The target was a FeoA family protein from Hippea.

Target sequence: MKLTNGEVGKSYIVASIDGGCIAKDRILKLGIIPGSTITIKRKAPLRGPFMVEVNGSDVVLGRGIASKIAIVEIK

Starting antibody Fv, with heavy (HC) and light (LC) chains each numbered sequentially: VH: QVHLEESGGGLVKPGGSLRLSCVASGFTFSDYHMSWIRQAPGKGLEWLSYIHKLGVPISNADSMKGRFTISRDNARSSLYLQVHSLRVEDTAVYYCARLAQIDGGAIMIFDHWGQGTLVTVSS VL: QSALTQPPSASGTPGQRVTISCSGSSSNKGVTDIHWYQQLPGTAPKLLIYSNNKRPSGVPDRFSGSRSGTSASLAISGLRSEDEADYYCAARYKFVVAAVFGTGTKVTVL

Co-folded model of the target and the binder:
């Protein structure tokens, strides 16, 4: 499932990162790699950006970037 | 203070099985991702497997070929490696290693290692 | 068949500076930051340098790491007899949860 389908207040594990080299590099520079724990803290209204927590820091992601991040549920 | 102690190695024939154990102390085991790493006699280090602090996900090196299964028991502060269908080339010292919590453990830095347990596969 | 290649050996006399290179054999763009491990004879490896150039507590400052483009380097200044060991660089792959160790370098103190 994609990060865009995740629920506010839940944590997930990044399974893979899709897209081309430029998108992957941008996501990597935000501290997001496979195996990272990512928590959705906020979804802005009207299909706006996501606020997530990664490595103890809040990061704002546009929906285009968020749609490239595959996640799995934490059991 | 951090201590990792492997056990369960020994001499085994090709096709045999072993269960390697690693008991952790001096830290909160359930807060850390863990790995197994091996070293054949006179050879370099080979990463084998990773297990997330929550028990999933698991990631295995291609060299495992589905013959090795990593698991953990957080209540017993223990890490395991079940090894099946052993071959002579599996002869090695097997190390238990803790992943540092830098960037939530995603960087795969092995900050503490056990002493290793020797597995010898011979006819 | 490691993605990280090191020279098999390096040597120096006490007090000298020794450097060890670590480079990707097929693509060094496929791994993250480089870490270094010291393995004294008959012992388990010990974390020496992490994230290219950072030292854990208890590691002497005569050990230093660097990374420039496609190569990483470990330097041992003021070489001592107790530095005779095997040294491994290591990294994780960027887009899979997998680690790789370098081929290893035996440092001899003459």
């Amino acid at each position: 499932m994609k990060l865009t389908n995740g629920e506010v207040g839940k944590s997930y594990i990044v399974a893979s990162i899709d897209g081309g080299c430029i998108a992957k590099d941008r996501i990597l520079k935000l501290g997001i790699i496979p195996g990272s724990t990512i928590t959705i803290k906020r979804k802005a209204p009207l299909r706006g950006p996501f606020m997530v927590e990664v490595n103890g820091s809040d990061v704002v992601l546009g929906r285009g970037i968020a749609s490239k991040i595959a996640i799995v549920e934490i059991k | 203070q951090v201590h990792l102690e492997e056990s369960g190695g020994g001499l085994v024939k090709p096709g045999g099985s072993l269960r390697l154990s690693c008991v952790a102390s001096g830290f909160t085991f359930s807060d850390y991702h863990m790995s197994w790493i091996r070293q054949a006699p006179g050879k370099g280090l080979e990463w084998l497997s990773y297990i997330h602090k929550l028990g999933v996900p698991i990631s295995n090196a291609d060299s495992m070929k589905g013959r090795f299964t990593i698991s953990r028991d957080n209540a017993r502060s223990s890490l395991y490696l079940q090894v099946h269908s052993l071959r002579v080339e599996d002869t090695a010292v097997y190390y238990c290693a803790r992943l540092a919590q830098i960037d939530g453990g995603a960087i795969m830095i092995f900050d503490h290692w056990g002493q290793g347990t020797l597995v010898t596969v011979s006819s | 068949q490691s993605a990280l290649t090191q020279p098999p050996s390096a040597s120096g006399t006490p007090g000298q500076r020794v450097t060890i290179s670590c480079s990707g054999s097929s693509s060094n763009k496929g791994v993250t930051d480089i870490h270094w491990y010291q393995q004294l004879p008959g012992t388990a490896p010990k974390l020496l340098i992490y994230s290219n150039n950072k030292r854990p507590s208890g590691v002497p400052d005569r050990f230093s790491g660097s990374r420039s483009g496609t190569s990483a380097s470990l330097a041992i200044s003021g070489l001592r007899s107790e530095d005779e060991a095997d040294y491994y660089c290591a990294a994780r792959y960027k887009f899979v949860v997998a680690a790789v160790f370098g081929t290893g370098t035996k440092v001899t103190v003459l």

All structures and mutation effects described here were computed, not measured.

## Mutant 1

HC L54R/D103E altered a CDR-H2 leucine lying against target I74 and a CDR-H3 aspartate contacting target N55. The mutant ranked worse than the starting design. It could not be placed reliably on the target. Charged arginine may have been a poor partner for isoleucine, but the two mutations were not separated.

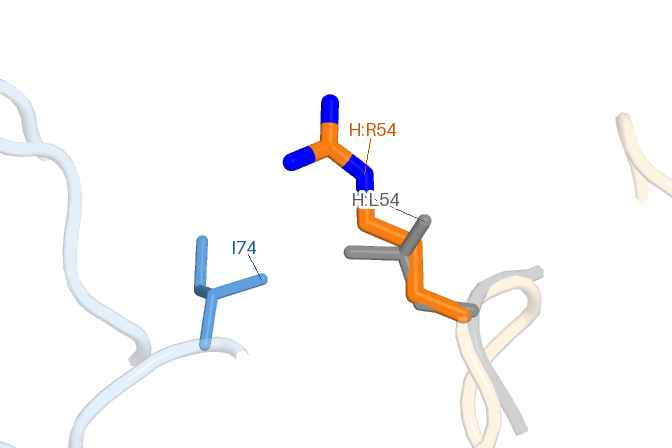
HC L54R near target I74, with the old side chain gray, the new one orange and target residues blue. Dashes in these pictures mark polar contacts in a single prediction; the text follows the consensus of the predictions, so the two can differ.

## Mutant 2

In CDR-L3, LC K94R/V96L replaced a lysine resting on the target's helical L28 and a valine grazing target P34. Predicted binding was weaker, and the binding mode became uncertain. Both replacements were larger and may have crowded the loop.

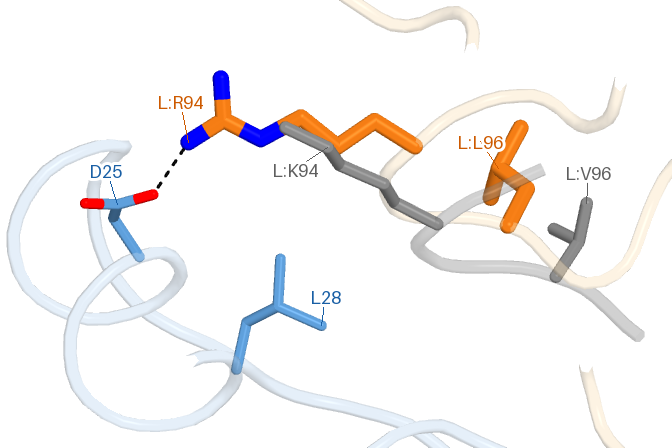
LC K94R/V96L with target D25 and L28.

## Mutant 3

HC P57L/A106Y changed a CDR-H2 proline against target I13 and a CDR-H3 alanine against target I33. The predicted effect was positive, and both mutations were kept. L57 reached target I13 and A15, while Y106 covered target I33, G35 and S36. LC F95 gained contact with target L28 and a backbone-to-backbone hydrogen bond with target I17. These gains apparently outweighed the lost packing of HC L54 on target I74, HC D103 on N55 and LC R92 on I33.

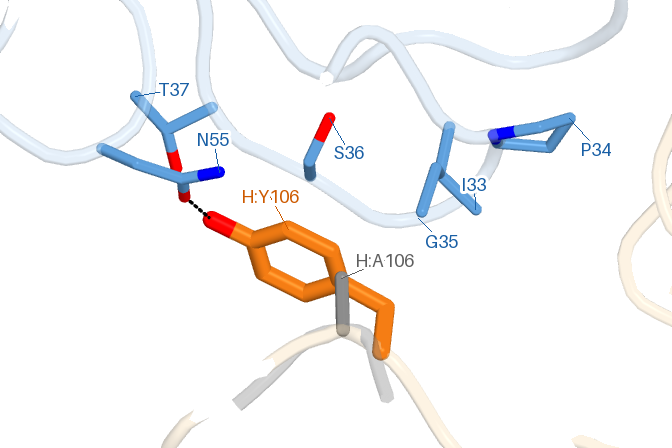
HC A106Y with target I33 through T37 and N55.

## Mutant 4

HC V56T was combined with LC R92K/F95N/V96T. Both valines touched the target lightly, and R92 hydrogen-bonded to the target P34 backbone. F95, besides its backbone bond, lay against target I17, K24 and L28. The mutant ranked far worse, with no dependable placement. Exchanging the buried-type aromatic ring for a small amide, or shortening the arginine, could each have contributed.

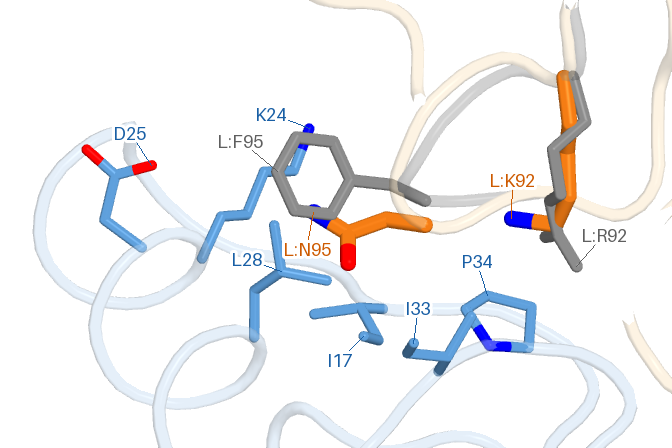
LC F95N and R92K laid onto the earlier design's pose, with target I17, K24, L28 and P34.

## Mutant 5

LC K29D reversed the charge of a CDR-L1 residue with no persistent target contact. Predicted binding was stronger, and the mutation was carried forward. D29 formed a salt bridge with the target's helical K24, probably turning a repulsion between lysines into an attraction.

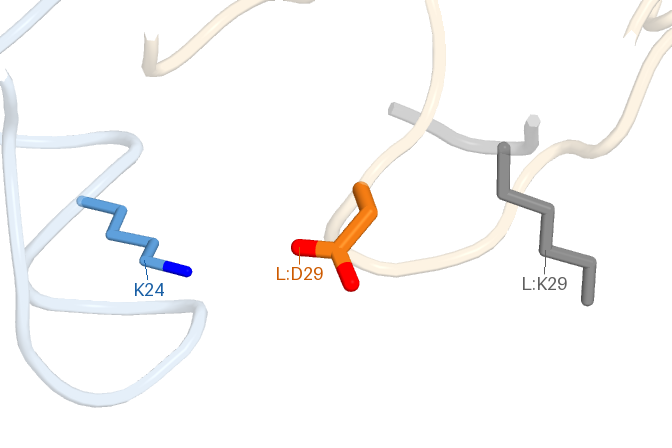
LC K29D beside target K24, with the old binder laid onto the new pose.

## Mutant 6

LC V96T placed a hydroxyl on a side chain that brushed target A15, S16 and P34. It was predicted to be deleterious. T96 retained only the light contact with P34. Because threonine and valine are similar in shape, the result suggested a preference for a nonpolar group here.

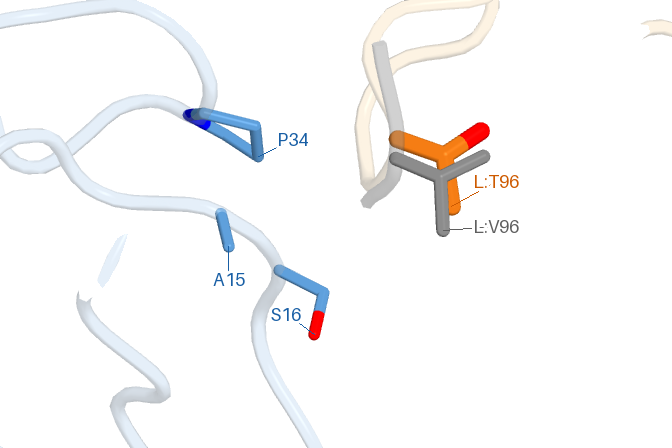
LC V96T with target A15, S16 and P34.

## Mutant 7

HC Y106A removed the ring then lying on target G35 and S36. The predicted effect was neutral, and tyrosine was retained. A106 contacted target I33, and HC D103 gained a hydrogen bond to target N55. The ring therefore seemed dispensable, pointing indirectly to HC P57L as the more useful mutation in mutant 3.

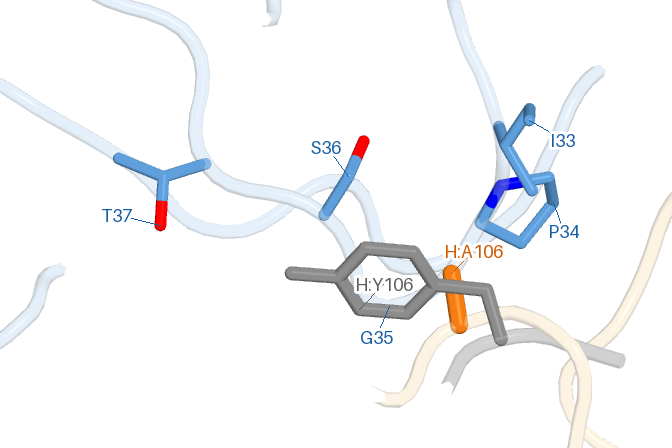
HC Y106A with target I33 through T37.

## Mutant 8

HC L57P/L99D/Y106A was paired with LC A98K. L57 had contacted target I13, A15 and V72, and Y106 target G35 and S36; the other two residues made no lasting contact. Predicted binding was much weaker, and no reliable complex emerged. Lost leucine packing or a new charge at the base of CDR-H3 were possible causes.

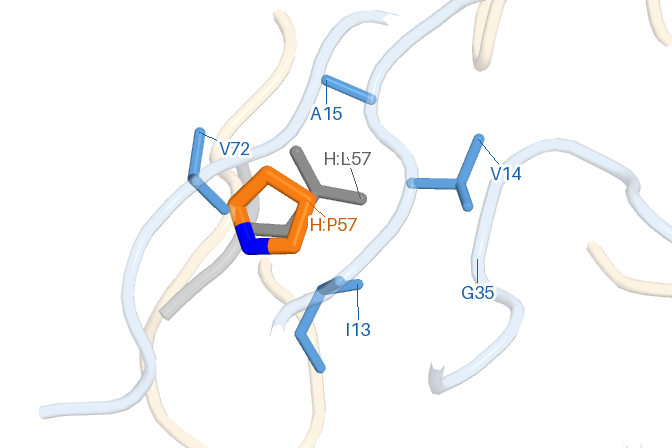
HC L57P with target I13, V14, A15, G35 and V72.

## Mutant 9

This mutant carried HC V56L and LC D29E/F95I/V97L. V56 had skimmed target I13 and V72 through K75, D29 paired with target K24, F95 engaged target I17, K24 and L28, and V97 rested on target P34. It ranked worse.

L56 packed against target I13 and I74, but HC L57 lost I13. E29 gave up the salt bridge and only brushed target C21, I95 lost both packing and hydrogen bonding with target I17, and L97 merely grazed target P34 and G35. Conserving charge or hydrophobicity was apparently insufficient when shape changed.

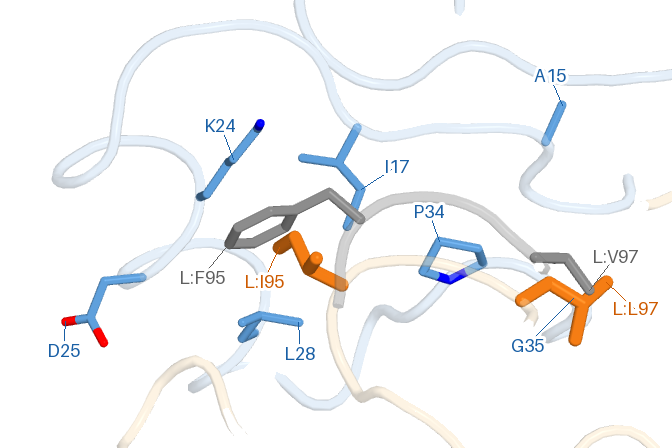
LC F95I/V97L with target A15, I17, K24, L28, P34 and G35.

## Mutant 10

HC H33S in CDR-H1 and LC A98K in CDR-L3 changed residues without stable target contacts. The pair was predicted to be beneficial and was kept. Neither new residue engaged the target, so contacts did not explain the gain.

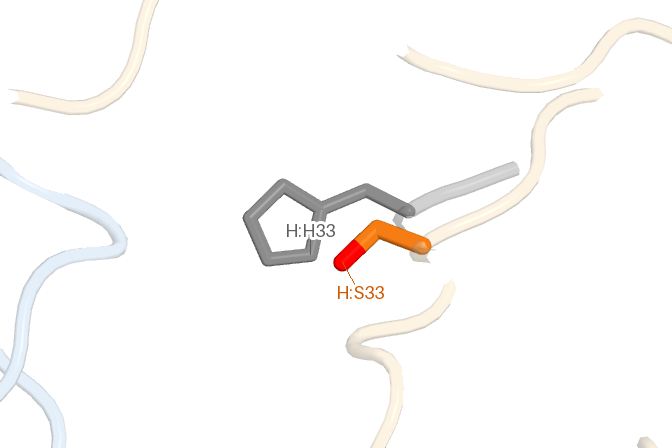
HC H33S, with no target residue close enough to draw.

## Mutant 11

HC I102T/I107G and LC G30D/V31I altered CDR-H3 and CDR-L1 positions that also lacked sustained contact. The mutant ranked better and became the best design so far. The new residues likewise did not engage the target, and HC Y106 lost target S36. An indirect effect on loop shape was possible but unproven.

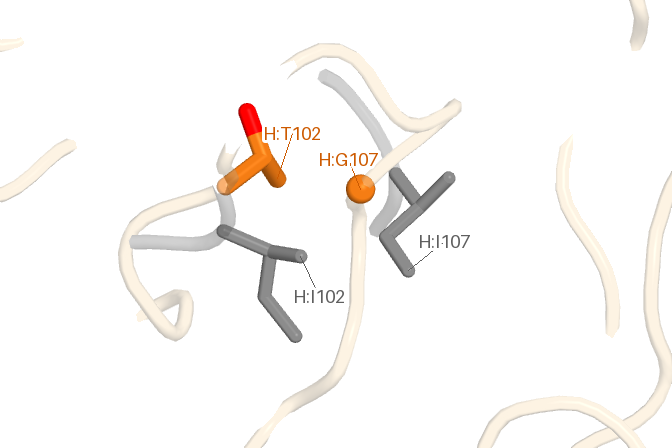
HC I102T/I107G, with no target residue close enough to draw.

## Mutant 12

HC Y106M and LC R92L replaced the tyrosine against target I33 and the arginine bonded to the target P34 backbone. The predicted effect was strongly negative. M106 still contacted I33, whereas L92, whose side chain cannot donate a hydrogen bond, no longer engaged the target. This made R92L the likelier cause.

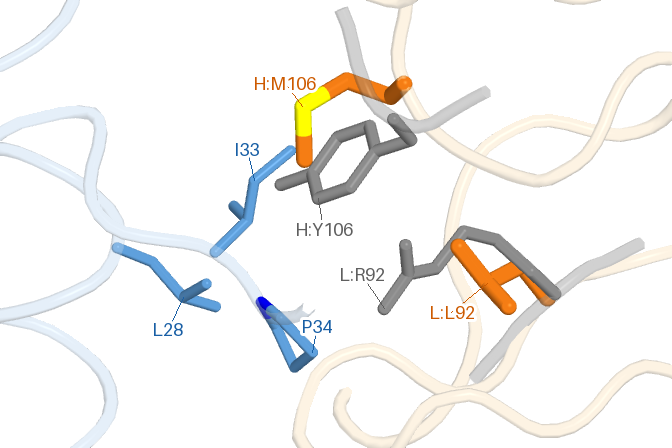
HC Y106M and LC R92L with target L28, I33 and P34.

## Mutant 13

HC L54W/V56W/G104Y was combined with LC F95Q. L54 had contacted target I74, V56 target V72 and I74, and F95 target I17, K24 and L28, while G104 lightly touched target I33 and N55. Predicted binding was far weaker, and the placement was uncertain. The bulky aromatics may have crowded the interface, while glutamine removed the F95 ring.

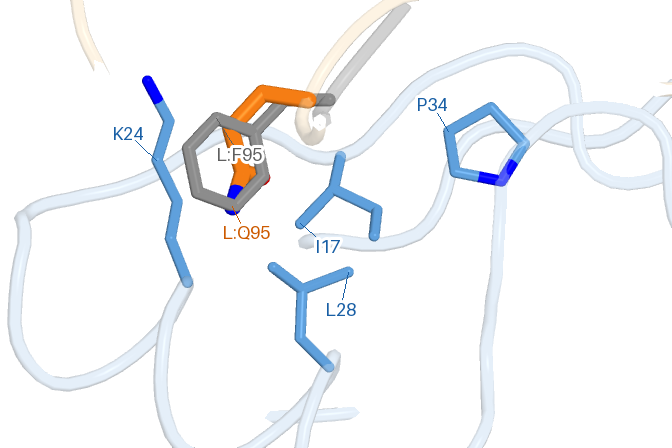
LC F95Q laid onto the earlier design's pose, with target I17, K24, L28 and P34.

## Mutant 14

LC R92K alone changed the hydrogen-bond donor to the target P34 backbone while preserving its charge. It ranked far worse. K92 only grazed target I33 and P34, and HC H52 lost its hydrogen bond to the target G35 backbone, although HC Y106 gained packing on G35 and S36. The reach and geometry of arginine's guanidinium group appeared to matter beyond its charge.

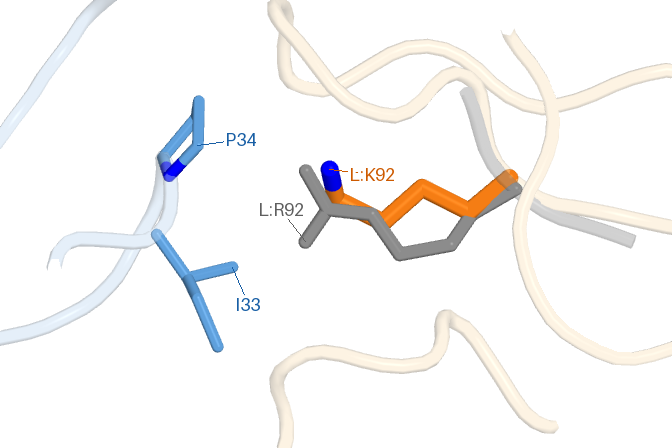
LC R92K with target I33 and P34.

## Mutant 15

HC L54Y enlarged the side chain against target I74. The mutation was predicted to be deleterious, even though Y54 kept I74 and also reached target I13. The contacts did not account for this; a compact aliphatic group may simply have fitted better.

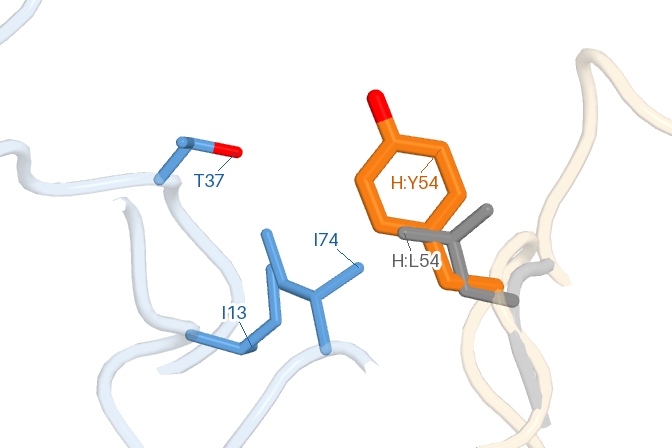
HC L54Y with target I13, T37 and I74.

## Mutant 16

HC L57P/Y106A/G107V was joined by LC D30G. L57 had covered target I13, A15 and V72 and Y106 target I33, while the other positions had no regular contact. Predicted binding was much weaker. P57 lost A15, although A106 gained a backbone-to-backbone hydrogen bond with target P34 and HC L54 reached target I13. As Y106A had earlier been neutral, the shorter reach of proline or the changes at the noncontacting positions were likelier explanations.

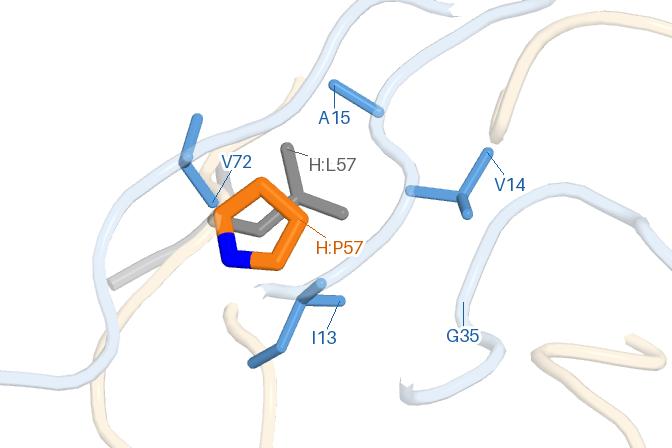
HC L57P with target I13, V14, A15, G35 and V72.

## Mutant 17

LC V97G removed the side chain resting on target P34. The predicted effect was large and negative. G97 only brushed target A15 and P34. HC Y106 gained target G35, but HC H52 lost its bond to that residue's backbone. Valine probably both covered the proline ring and restrained CDR-L3.

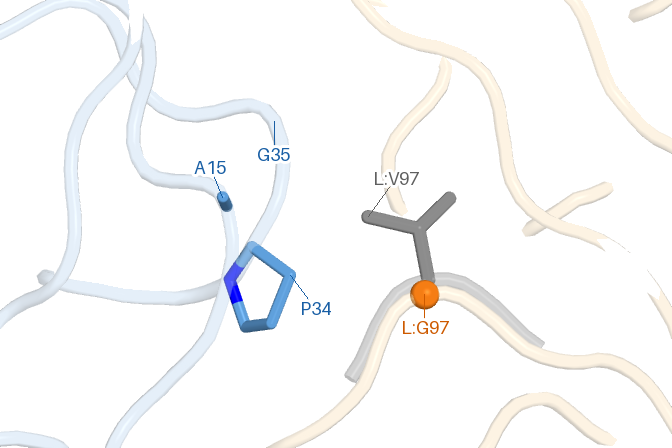
LC V97G with target A15, P34 and G35.

## Mutant 18

LC R92L, this time alone, replaced the arginine bonded to the target P34 backbone. The mutant ranked far worse. L92 made no lasting contact, and HC L57 lost target V72. R92L was thus sufficient for a large decline like that of mutant 12, consistent with a need for the arginine's hydrogen bond.

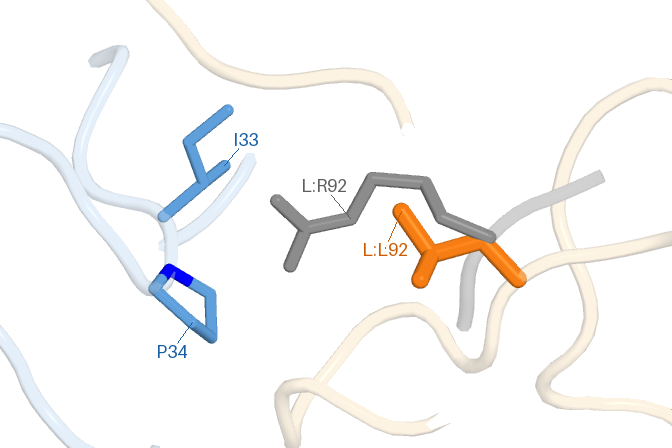
LC R92L with target I33 and P34.

## Final design and target preferences

Mutant 11 was the best design overall. It carried HC H33S/P57L/I102T/A106Y/I107G and LC K29D/G30D/V31I/A98K, ranked far better than the start and had a confidently predicted interface.

Final sequence: VH: QVHLEESGGGLVKPGGSLRLSCVASGFTFSDYSMSWIRQAPGKGLEWLSYIHKLGVLISNADSMKGRFTISRDNARSSLYLQVHSLRVEDTAVYYCARLAQTDGGYGMIFDHWGQGTLVTVSS VL: QSALTQPPSASGTPGQRVTISCSGSSSNDDITDIHWYQQLPGTAPKLLIYSNNKRPSGVPDRFSGSRSGTSASLAISGLRSEDEADYYCAARYKFVVKAVFGTGTKVTVL

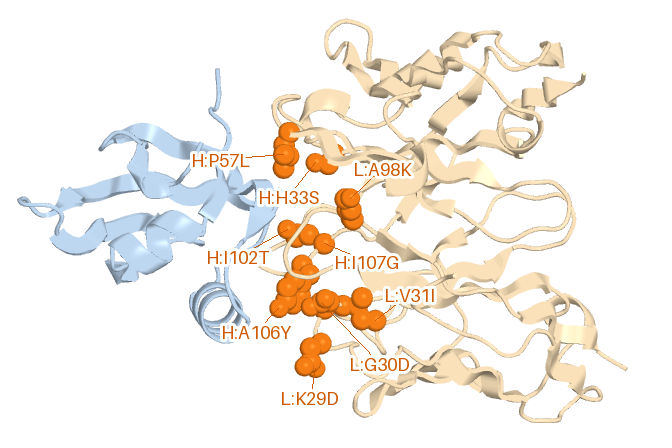
The final complex, with the target pale blue, the binder pale orange and side chains differing from the start as orange spheres.

The predictions favored a close fit around target P34 and G35. Single mutations gave the clearest support to arginine at LC 92, bonded to the P34 backbone, and valine at LC 97, against its ring. Nonpolar LC V96 was also preferred, and HC H52 bonded to the G35 backbone. Nearby, HC 106 accepted tyrosine or alanine.

On the hydrophobic surface formed by target I13, A15, V72 and I74, the predictions favored aliphatic HC L54, V56 and L57. Toward the target helix, LC F95 covered I17, K24 and L28 and bonded to the I17 backbone, while LC K94 lay on L28. Support for V56, L57, K94 and F95 came only from combined mutations. Aspartate at LC 29 was favored near target K24, although its salt bridge was not a steady feature of the final model.

The predictions argued against lysine or leucine at LC 92, glycine at LC 97, threonine at LC 96 and tyrosine at HC 54. With less certainty, they also disfavored replacing LC F95, restoring proline at HC 57 and crowding CDR-H2 with tryptophans.